Editing a nanobody against a DUF305 protein

The target is a DUF305 domain-containing protein from Phytohabitans, possibly just one domain of it: MSRWLLLSLLLLVGCSAAPAARPSTSDPPAAATDVMFLQMLLPHHRQGVELAGLGRTRGTRTDLTLLAAAIESTQRDEVETMSGWLREAGAPETAPPATDGADPHAAHGGLPGTSAVEIAALHASTGTEFERRFLTTMMSHQGDAIRLAKMELASGKDPRIRAFATRIELSRVAQLEQMQHLLDTAT

The starting binder is a nanobody (VHH): QVQLQESGGGLVQAGGSLRLSCTTSGFTGIIDTDSWFRQAPGEEREFVGAINELLDRTDYADSVKGRFTISRDNAKNTFYLQMNSLKTEDTAVYYCAKIRRLLKGLKLEDAQYWGQGTQVTVSS

Backbone model:
């Protein structure tokens, strides 16, 4: 084969290796789903870090405070990961309001989160009541994360974000089971 | 306020099929387990089966495994009990319930919300 034909073949191979990271012709709904997932989960995760911090600092049972600390640390790292991906995409950390005032997340069940009423009730509680309320609040919060992860796995396209969603689902199911056990053993 | 209402009970011949529905309103929990129980005359209320959509898990009493199936329709706020290959011993009042607990370790006393019950009678 001539040197020119070999060079042409190498260029074709090089071009084929490049397209894997460049979904410029990608389906816009798929790219929108990946970004939407991150924009929904990121503020939810930041709230989760704050809730877990309450469990770590105010819990009295060692197994509860250790779990809360692990959730806090893990979700703080996950916040940085998601923030980095949104920055790479050139997307804000939350979707802007639609020009007609519509909630941009309404098609996905709205923004997840723990209500201000629930958070206030948690702050107002003490002792055993605090720990039971923390566990039920945190379980509901982590359940929202599982629901979001399932939505990303159903329609998301970015392999890194899908792998992250898989880890969220699996780890949060395990955390729900741990927190149920803590509820079962509470006095 | 959470409310549950069963429907679809009735008289059916042994070997037949029946589908019960439980329509819910006021439900807001995501960790709740949707469940079916039954009570035959003179007996204790017993577990039939449950579904937790969040965990993608179902569980059934041994006496109904392979014959009964639980499913959900979230758009209608309804979950179902499909009962196939019915036997005379399946005759009971069937109750739907919501339990604020994951599937593991379900007990009758964990149910927070109950329907009023629907009669299923299986004739020989």
């Amino acid at each position: 084969m001539s040197r020119w034909l070999l060079l042409s073949l190498l260029l074709l191979v090089g071009c084929s290796a490049a397209p894997a990271a460049r979904p410029s012709t990608s389906d816009p709904p798929a790219a929108a789903t990946d970004v939407m997932f991150l924009q929904m989960l990121l503020p939810h995760h930041r709230q989760g870090v704050e809730l877990a911090g309450l469990g770590r600092t105010r819990g009295t049972r060692t197994d509860l405070t250790l779990l809360a600390a692990a959730i806090e640390s893990t979700q703080r790292d996950e916040v940085e990961t998601m923030s980095g991906w949104l920055r790479e995409a050139g997307a804000p950390e939350t979707a802007p309001p639609a020009t007609d005032g519509a909630d941009p997340h309404a098609a996905h069940g709205g923004l997840p989160g723990t209500s201000a009423v629930e958070i206030a009730a948690l702050h107002a509680s003490t002792g055993t009541e605090f720990e039971r309320r923390f566990l039920t609040t945190m379980m509901s919060h982590q359940g929202d994360a599982i629901r979001l992860a399932k939505m990303e796995l159903a329609s998301g396209k970015d392999p890194r974000i899908r792998a992250f969603a898989t880890r969220i689902e699996l780890s949060r199911v395990a955390q729900l089971e741990q927190m149920q056990h803590l509820l079962d053993t509470a006095t | 306020q959470v409310q549950l209402q069963e429907s679809g009970g009735g008289l059916v011949q042994a070997g037949g099929s029946l589908r019960l529905s439980c329509t819910t309103s006021g439900f807001t929990g995501i960790i709740d387990t949707d469940s079916w129980f039954r009570q035959a005359p003179g007996e204790e209320r017993e577990f039939v089966g449950a579904i937790n959509e969040l965990l993608d898990r179902t569980d059934y009493a041994d006496s109904v495994k392979g014959r009964f199936t639980i499913s959900r329709d979230n758009a209608k706020n309804t979950f179902y009990l499909q009962m196939n290959s019915l036997k005379t011993e399946d005759t009971a009042v069937y109750y739907c319930a919501k339990i604020r607990r994951l599937l593991k370790g379900l007990k009758l006393e964990d149910a927070q919300y109950w329907g009023q019950g629907t009669q299923v009678t299986v004739s020989s």

The site is mostly helical. Target residues Met139, Ile146, Val173 and Leu176 offer nonpolar surface, while Arg147 and Lys150 bring positive charge and Asp144, Glu169, Glu177 and Asp184 negative charge. None of these binders has been made or tested, so all structures and outcomes are computed.

Each step edits the template, the best binder so far. Numbering runs sequentially along each chain and follows no antibody scheme.

What does p.Leu54Phe + p.Arg101Lys + p.Leu102Val do? In the binder's CDR2 loop, Leu54 rests on target Ile146. In CDR3, Arg101 forms a salt bridge with target Asp184, while Leu102 lies against target Met139, Leu176, Glu177 and Gln180, its backbone hydrogen-bonded to that glutamine.

Result: Predicted binding is far weaker, and no reliable pose emerges. Each edit keeps its residue's chemical class, which suggests that shape matters, but this step cannot say where.

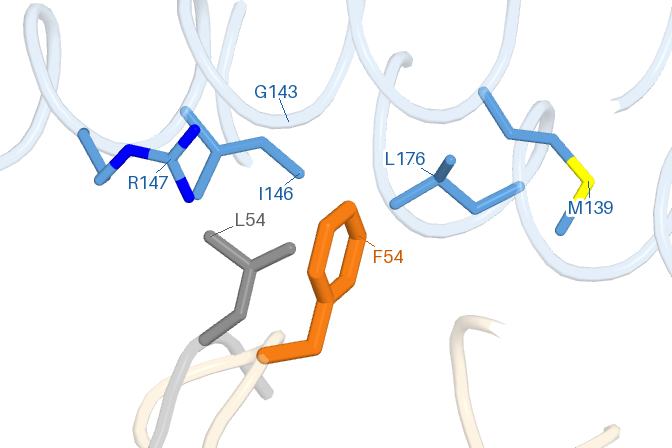
The p.Leu54Phe edit, with the old side chain gray, the new one orange, and target residues including Ile146 and Arg147 blue. Each close-up shows one of several predicted models, with close polar atoms joined by dashes; the text goes by what most predictions agree on, which may be fewer bonds.

How does p.Leu54Asp + p.Arg57Lys + p.Leu102Ile fare? It replaces the same two leucines, along with the binder arginine that pairs with target Glu177.

Result: The design is predicted to bind far worse and cannot be placed with confidence. A charge beside nonpolar target Ile146 is a plausible cost, though either other edit could contribute.

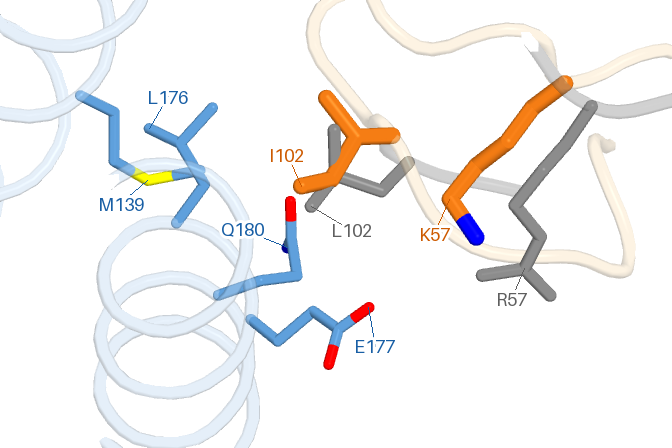
The p.Leu102Ile and p.Arg57Lys edits with target Met139, Leu176, Glu177 and Gln180.

What about p.Leu102Arg alone? This puts a long, charged side chain where leucine meets target Met139 and Leu176.

Result: The edit is computed to be highly unfavorable, leaving no dependable pose. Arginine probably cannot settle onto this nonpolar surface without a costly loss of the water around its charge.

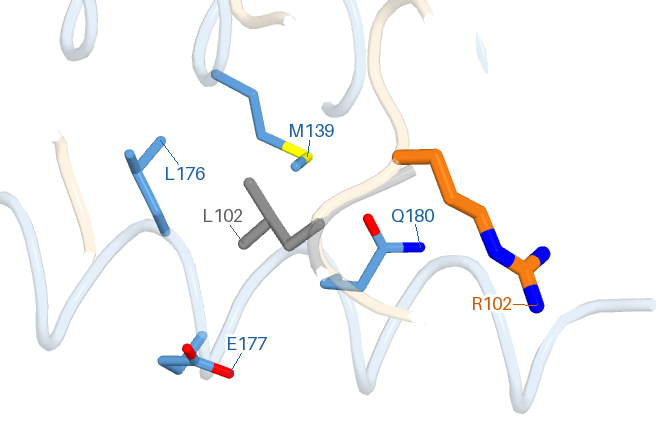
The p.Leu102Arg edit with target Met139, Leu176, Glu177 and Gln180.

What happens with p.Ile30Ser? This CDR1 isoleucine only grazes target Ser140, Gly143, Asp144 and Arg147.

Result: Predicted binding is stronger, and this design becomes the template. The backbone of binder Ser30 hydrogen-bonds to target Arg147. A small polar residue may let the loop sit more comfortably among these mostly polar neighbors.

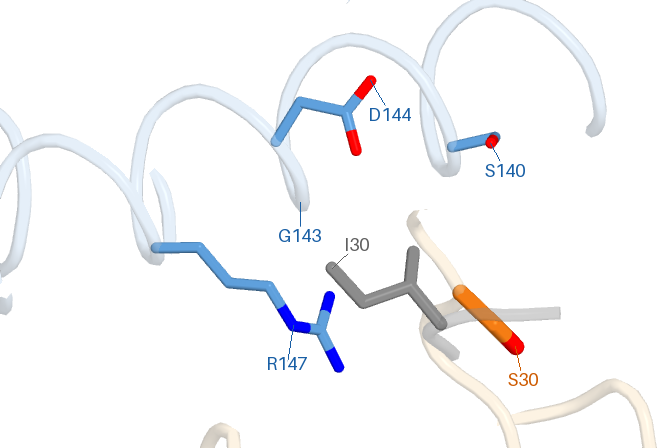
The p.Ile30Ser edit with target Ser140, Gly143, Asp144 and Arg147.

Where does p.Gly29His + p.Ile31Val + p.Leu54Ile + p.Asp56Ser lead? The backbone of binder Gly29 bonds to target Ser140, Ile31 touches target Met139 and Leu176, and Leu54 covers target Gly143, Ile146 and Arg147. Binder Asp56 pairs with target Lys150 but sits near the like charge of Glu169.

Result: Predicted binding is about the same, so the template stays. Binder His29 hydrogen-bonds to target Glu118, Ser56 hydrogen-bonds to target Lys150, and the two nonpolar replacements keep their predecessors' partners. Gains may offset the loss of the salt bridge and of binder Ser30's backbone bond.

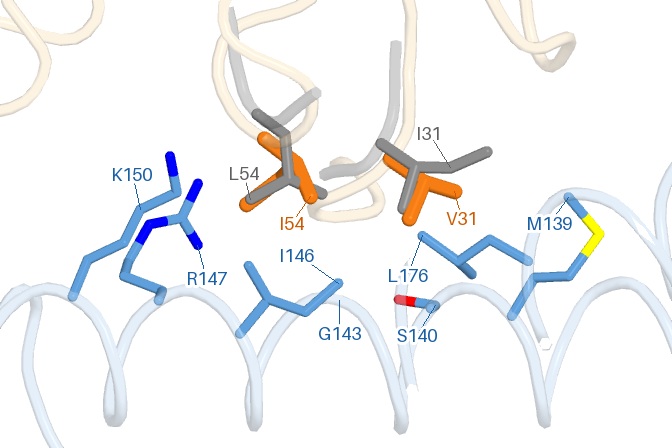
The p.Leu54Ile and p.Ile31Val edits with target residues including Met139, Ile146 and Leu176.

What is the effect of p.Leu55Asn? The binder's leucine leans on target Val173, and asparagine is similar in size but polar.

Result: This variant is predicted to bind much worse, with no trustworthy pose. The likely reason is that an amide makes a poor partner for valine's hydrocarbon side chain.

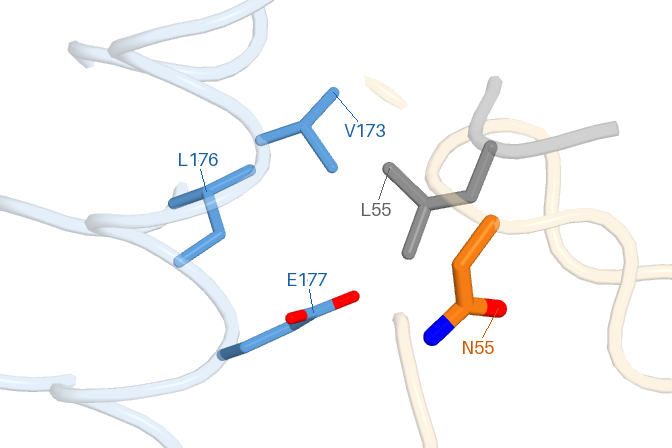
The p.Leu55Asn edit with target Val173, Leu176 and Glu177.

How does the template respond to p.Ser30Tyr + p.Leu55Glu + p.Asp56Pro? The outgoing residues contact target Arg147, Val173 and Lys150, respectively.

Result: The combination is computed to be unfavorable. Binder Tyr30 lies across target Gly143, Ile146 and Arg147, but the pose shifts, binder Glu55 and Pro56 find no lasting partners, and Arg57 loses its salt bridge. The weakened CDR2 contacts probably outweigh whatever tyrosine adds.

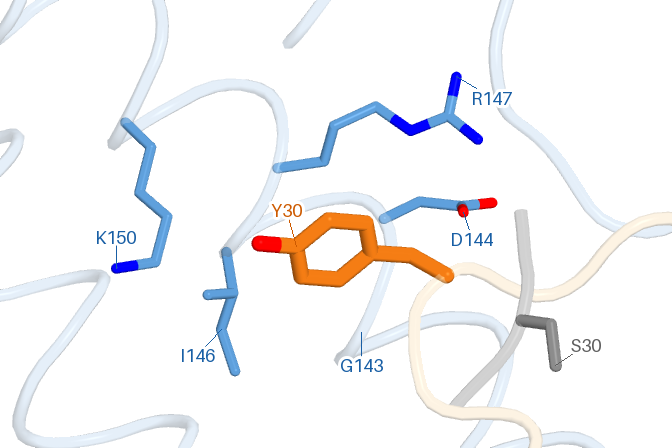
The p.Ser30Tyr edit with target residues including Gly143, Ile146 and Arg147.

What comes of p.Gly29His + p.Ile31Val + p.Arg100Ser + p.Leu108Pro? Binder Gly29 bonds to target Ser140 and Ile31 meets target Met139 and Leu176, while the two CDR3 residues make no consistent contact.

Result: There is little change in predicted binding, and the edits are dropped. Binder Val31 keeps the same partners, His29 only brushes the target, and Ser100 and Pro108 stay unengaged, consistent with a largely undisturbed interface.

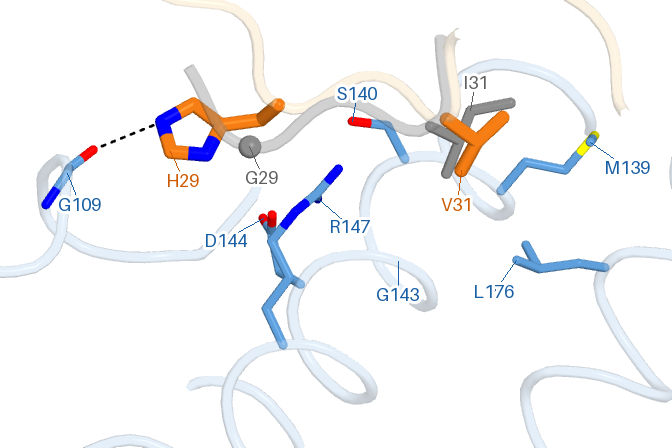
The p.Ile31Val and p.Gly29His edits with target residues including Met139, Ser140 and Leu176.

And p.Gly29Arg + p.Arg100Phe + p.Leu106Ile? Of the old residues, only glycine has a steady contact, its backbone bond to target Ser140.

Result: The design is predicted to bind better, and all three edits enter the template. Binder Phe100 settles against target Thr136 and Met139, Arg29 skims target Ser140, and binder Ile106 remains unengaged, while Ser30 loses its backbone bond. The new aromatic packing is the likeliest explanation, although this step does not isolate it.

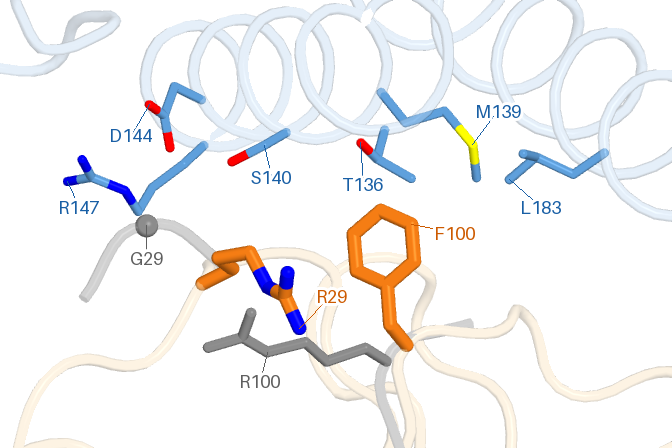
The p.Arg100Phe and p.Gly29Arg edits with target residues including Thr136, Met139 and Ser140.

What follows from p.Leu55Phe + p.Asp56Ser + p.Phe100Tyr + p.Leu102Phe? Binder Leu55 meets target Val173, Asp56 pairs with target Lys150, Phe100 covers target Thr136 and Met139, and Leu102 touches target Leu176, Glu177 and Gln180.

Result: Predicted binding is much weaker. Both new phenylalanines find nonpolar partners, but binder Tyr100 misses target Met139, and the salt bridge to target Lys150 and backbone bond to Gln180 disappear. The larger rings may hold the loops away from these polar partners.

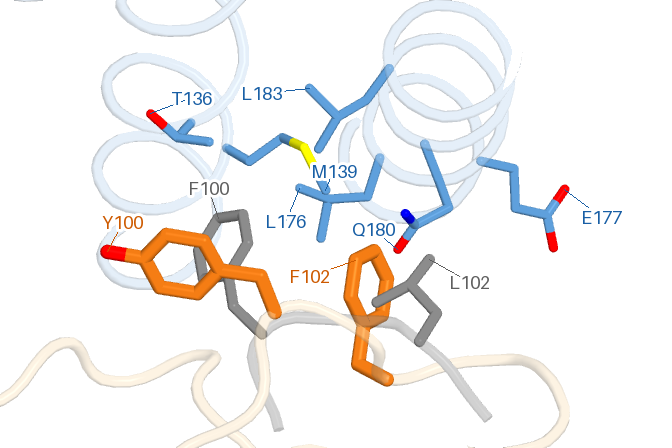
The p.Leu102Phe and p.Phe100Tyr edits with target residues including Thr136, Met139 and Gln180.

What does p.Thr28Val + p.Asp32Tyr + p.Glu53Asp + p.Ile99Val bring? None of these binder residues has a steady partner on the target.

Result: The set is computed to be favorable and is carried forward whole. Binder Asp53 forms a salt bridge with target Arg147, while the other new residues remain without stable contacts. Nearby, binder Phe27 reaches target Pro112, and binder Arg29 hydrogen-bonds to the backbone of target Ser140. The shorter acid may position its charge better, though the other edits could help by reshaping the loops.

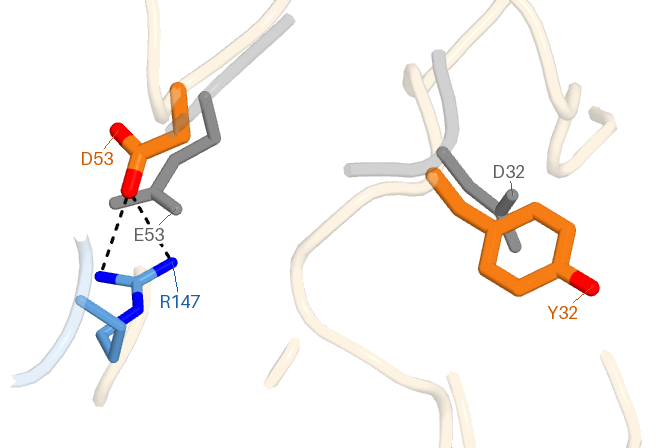
The p.Glu53Asp and p.Asp32Tyr edits with target Arg147.

How does p.Leu54Phe behave by itself? The template's leucine sits over target Gly143, Ile146 and Arg147.

Result: It is predicted to bind worse. The ring trades target Arg147 for Leu176, and binder Leu102 loses its packing against target Met139 and Gln180. Extra bulk in one loop seems to disturb another.

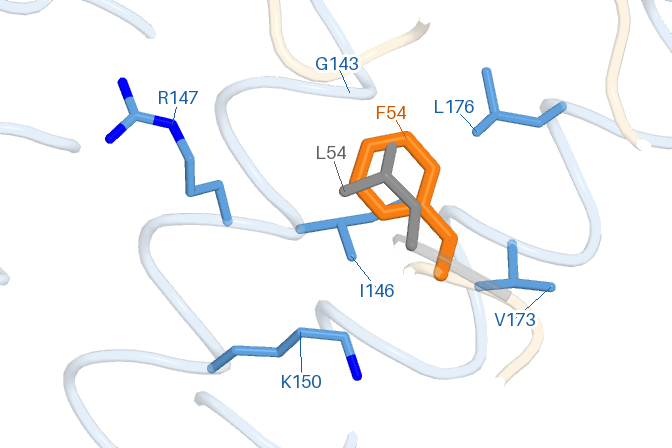
The p.Leu54Phe edit with target residues including Gly143, Ile146 and Leu176.

What about p.Ile31Val + p.Asp53Glu + p.Leu54Val + p.Arg101Tyr? Besides that same leucine, this replaces binder Ile31, which touches target Met139, Ser140 and Leu176, and the salt-bridge partners of target Arg147 and Asp184.

Result: Predicted binding is weaker. Binder Glu53 keeps its salt bridge, but Val54 reaches only target Ile146, and Tyr101 touches target Gln180 without pairing with Asp184. Reduced packing and the lost charge pair are both plausible causes.

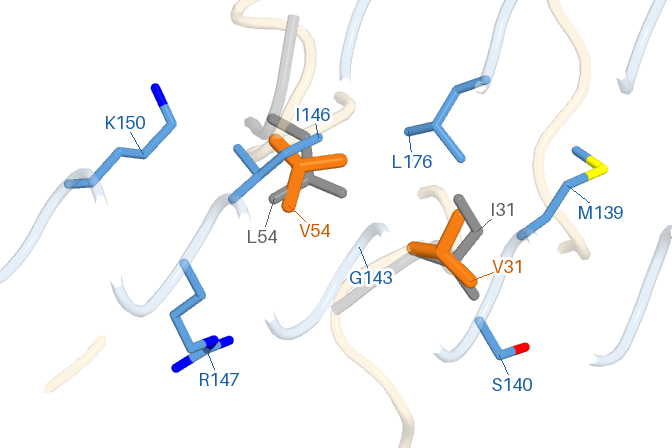
The p.Leu54Val and p.Ile31Val edits with target residues including Met139, Ile146 and Leu176.

How does p.Ile31Tyr + p.Arg57Asp + p.Leu102Trp turn out? Binder Ile31 and Leu102 share target Met139 and Leu176, while binder Arg57 pairs with target Glu177.

Result: The step is computed to be strongly unfavorable and yields no convincing pose. Two large rings may crowd the same patch, and the new aspartate could repel target Glu177.

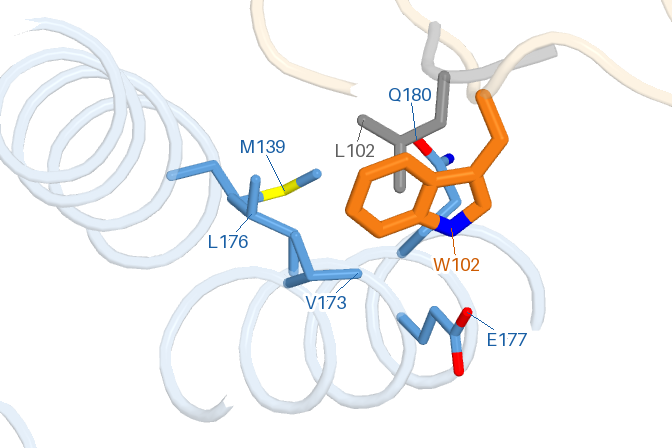
The p.Leu102Trp edit with target residues including Met139, Leu176 and Gln180.

What does p.Leu102Val do alone? It shortens the side chain lying against target Met139, Leu176, Glu177 and Gln180.

Result: Predicted binding holds roughly level, and the template keeps leucine. Valine retains most of the packing and the backbone bond to target Gln180. Binder Ser30 and Leu103 gain contacts as Phe27 and Asp53 lose theirs, perhaps evening things out. This suggests valine was not the main problem in the first step.

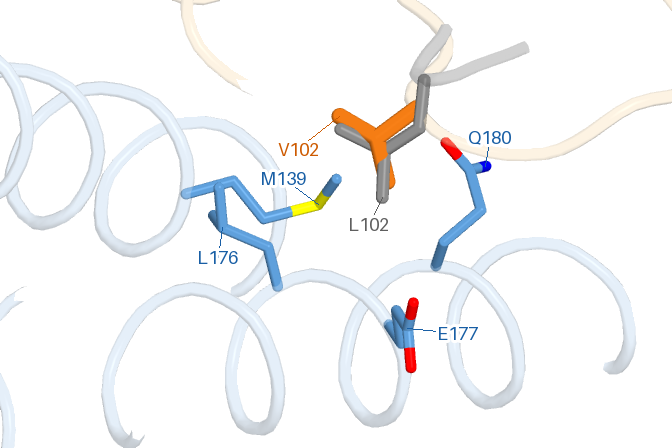
The p.Leu102Val edit with target Met139, Leu176, Glu177 and Gln180.

What happens with p.Ser30Ala + p.Ile31Leu + p.Leu54Asp + p.Leu102Tyr? Binder Ser30 makes only glancing contact, while the other three cover a surface that includes target Met139, Ile146 and Leu176.

Result: The variant is predicted to bind far worse. Binder Asp54 pairs with target Arg147, but binder Asp53 and Arg57 lose their salt bridges, and Tyr102 has no stable contact. Although Ala30 and Leu31 pack against the target, they probably cannot replace what is lost at binder positions 54 and 102.

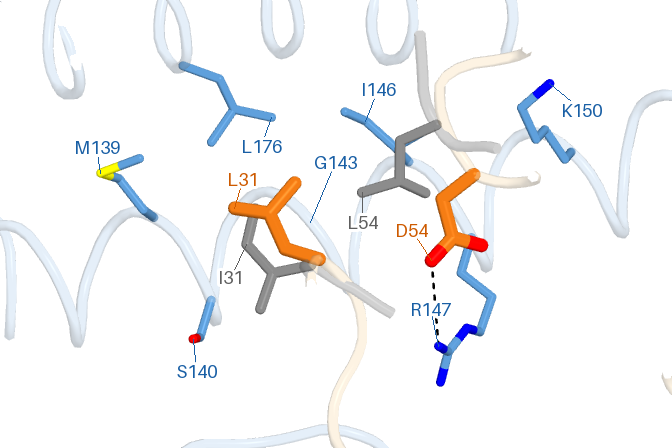
The p.Leu54Asp and p.Ile31Leu edits with target residues including Met139, Ile146 and Arg147.

And p.Ile31Val on its own? It trims one carbon from the residue touching target Met139, Ser140 and Leu176.

Result: The edit is computed to be about neutral and is not kept. Valine reaches the same partners, so the extra carbon appears dispensable.

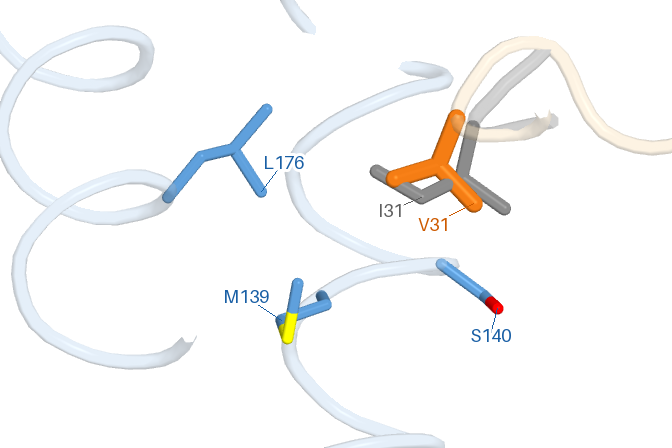
The p.Ile31Val edit with target Met139, Ser140 and Leu176.

Where does p.Ser30Glu + p.Ile31Gln + p.Leu102Trp lead? Binder Ser30 lightly touches target Gly143, Asp144 and Arg147, and the other two residues rest on the target's Met139 and Leu176 patch.

Result: Predicted binding is far weaker. Binder Glu30 only grazes target Arg147, whose salt bridge to binder Asp53 breaks. Binder Gln31 hydrogen-bonds to target Ser140 but leaves the nonpolar patch, while Trp102 stays on the patch without the backbone bond to target Gln180. Added polarity and bulk may both spoil the fit.

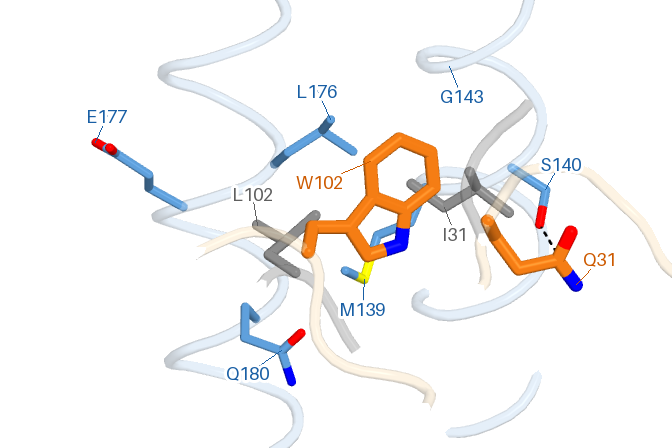
The p.Leu102Trp and p.Ile31Gln edits with target residues including Met139, Ser140 and Leu176.

The best design overall carries p.Thr28Val + p.Gly29Arg + p.Ile30Ser + p.Asp32Tyr + p.Glu53Asp + p.Ile99Val + p.Arg100Phe + p.Leu106Ile. It has a confidently modelled interface and is predicted to bind far better than the starting nanobody.

Its sequence is: QVQLQESGGGLVQAGGSLRLSCTTSGFVRSIYTDSWFRQAPGEEREFVGAINDLLDRTDYADSVKGRFTISRDNAKNTFYLQMNSLKTEDTAVYYCAKVFRLLKGIKLEDAQYWGQGTQVTVSS

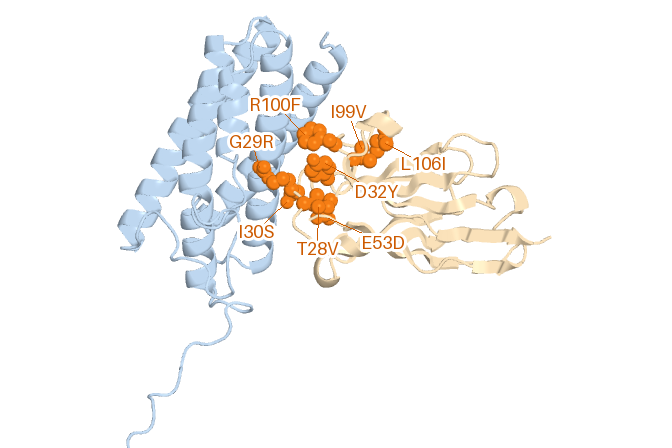
The final complex, with the target pale blue, the binder pale orange, and side chains that differ from the start as orange spheres.

Against this target, the predictions favor medium-sized nonpolar side chains at binder positions 31, 54 and 102, covering target Met139, Ile146 and Leu176. Isoleucine or valine serves at 31, leucine is preferred to phenylalanine at 54, and leucine or valine at 102 preserves the backbone bond to target Gln180. Binder Leu55 is also worth keeping, given the predicted cost of asparagine there, although its contact with target Val173 is not evident in the final model.

Around that center, the favored design matches charges: binder Arg29 with target Asp144, and likewise Asp53 with Arg147, Asp56 with Lys150, Arg57 with Glu177 and Arg101 with Asp184. Serine is favored over isoleucine at binder position 30. Phe100 extends the nonpolar contact, though like Arg29 and Asp53 it is supported only as part of a group of edits.

The predictions argue most directly against arginine at binder position 102, asparagine at 55 and phenylalanine at 54. Combined edits also warn against aromatic rings at 102, large or polar residues at 31, and acids at 54 or 55.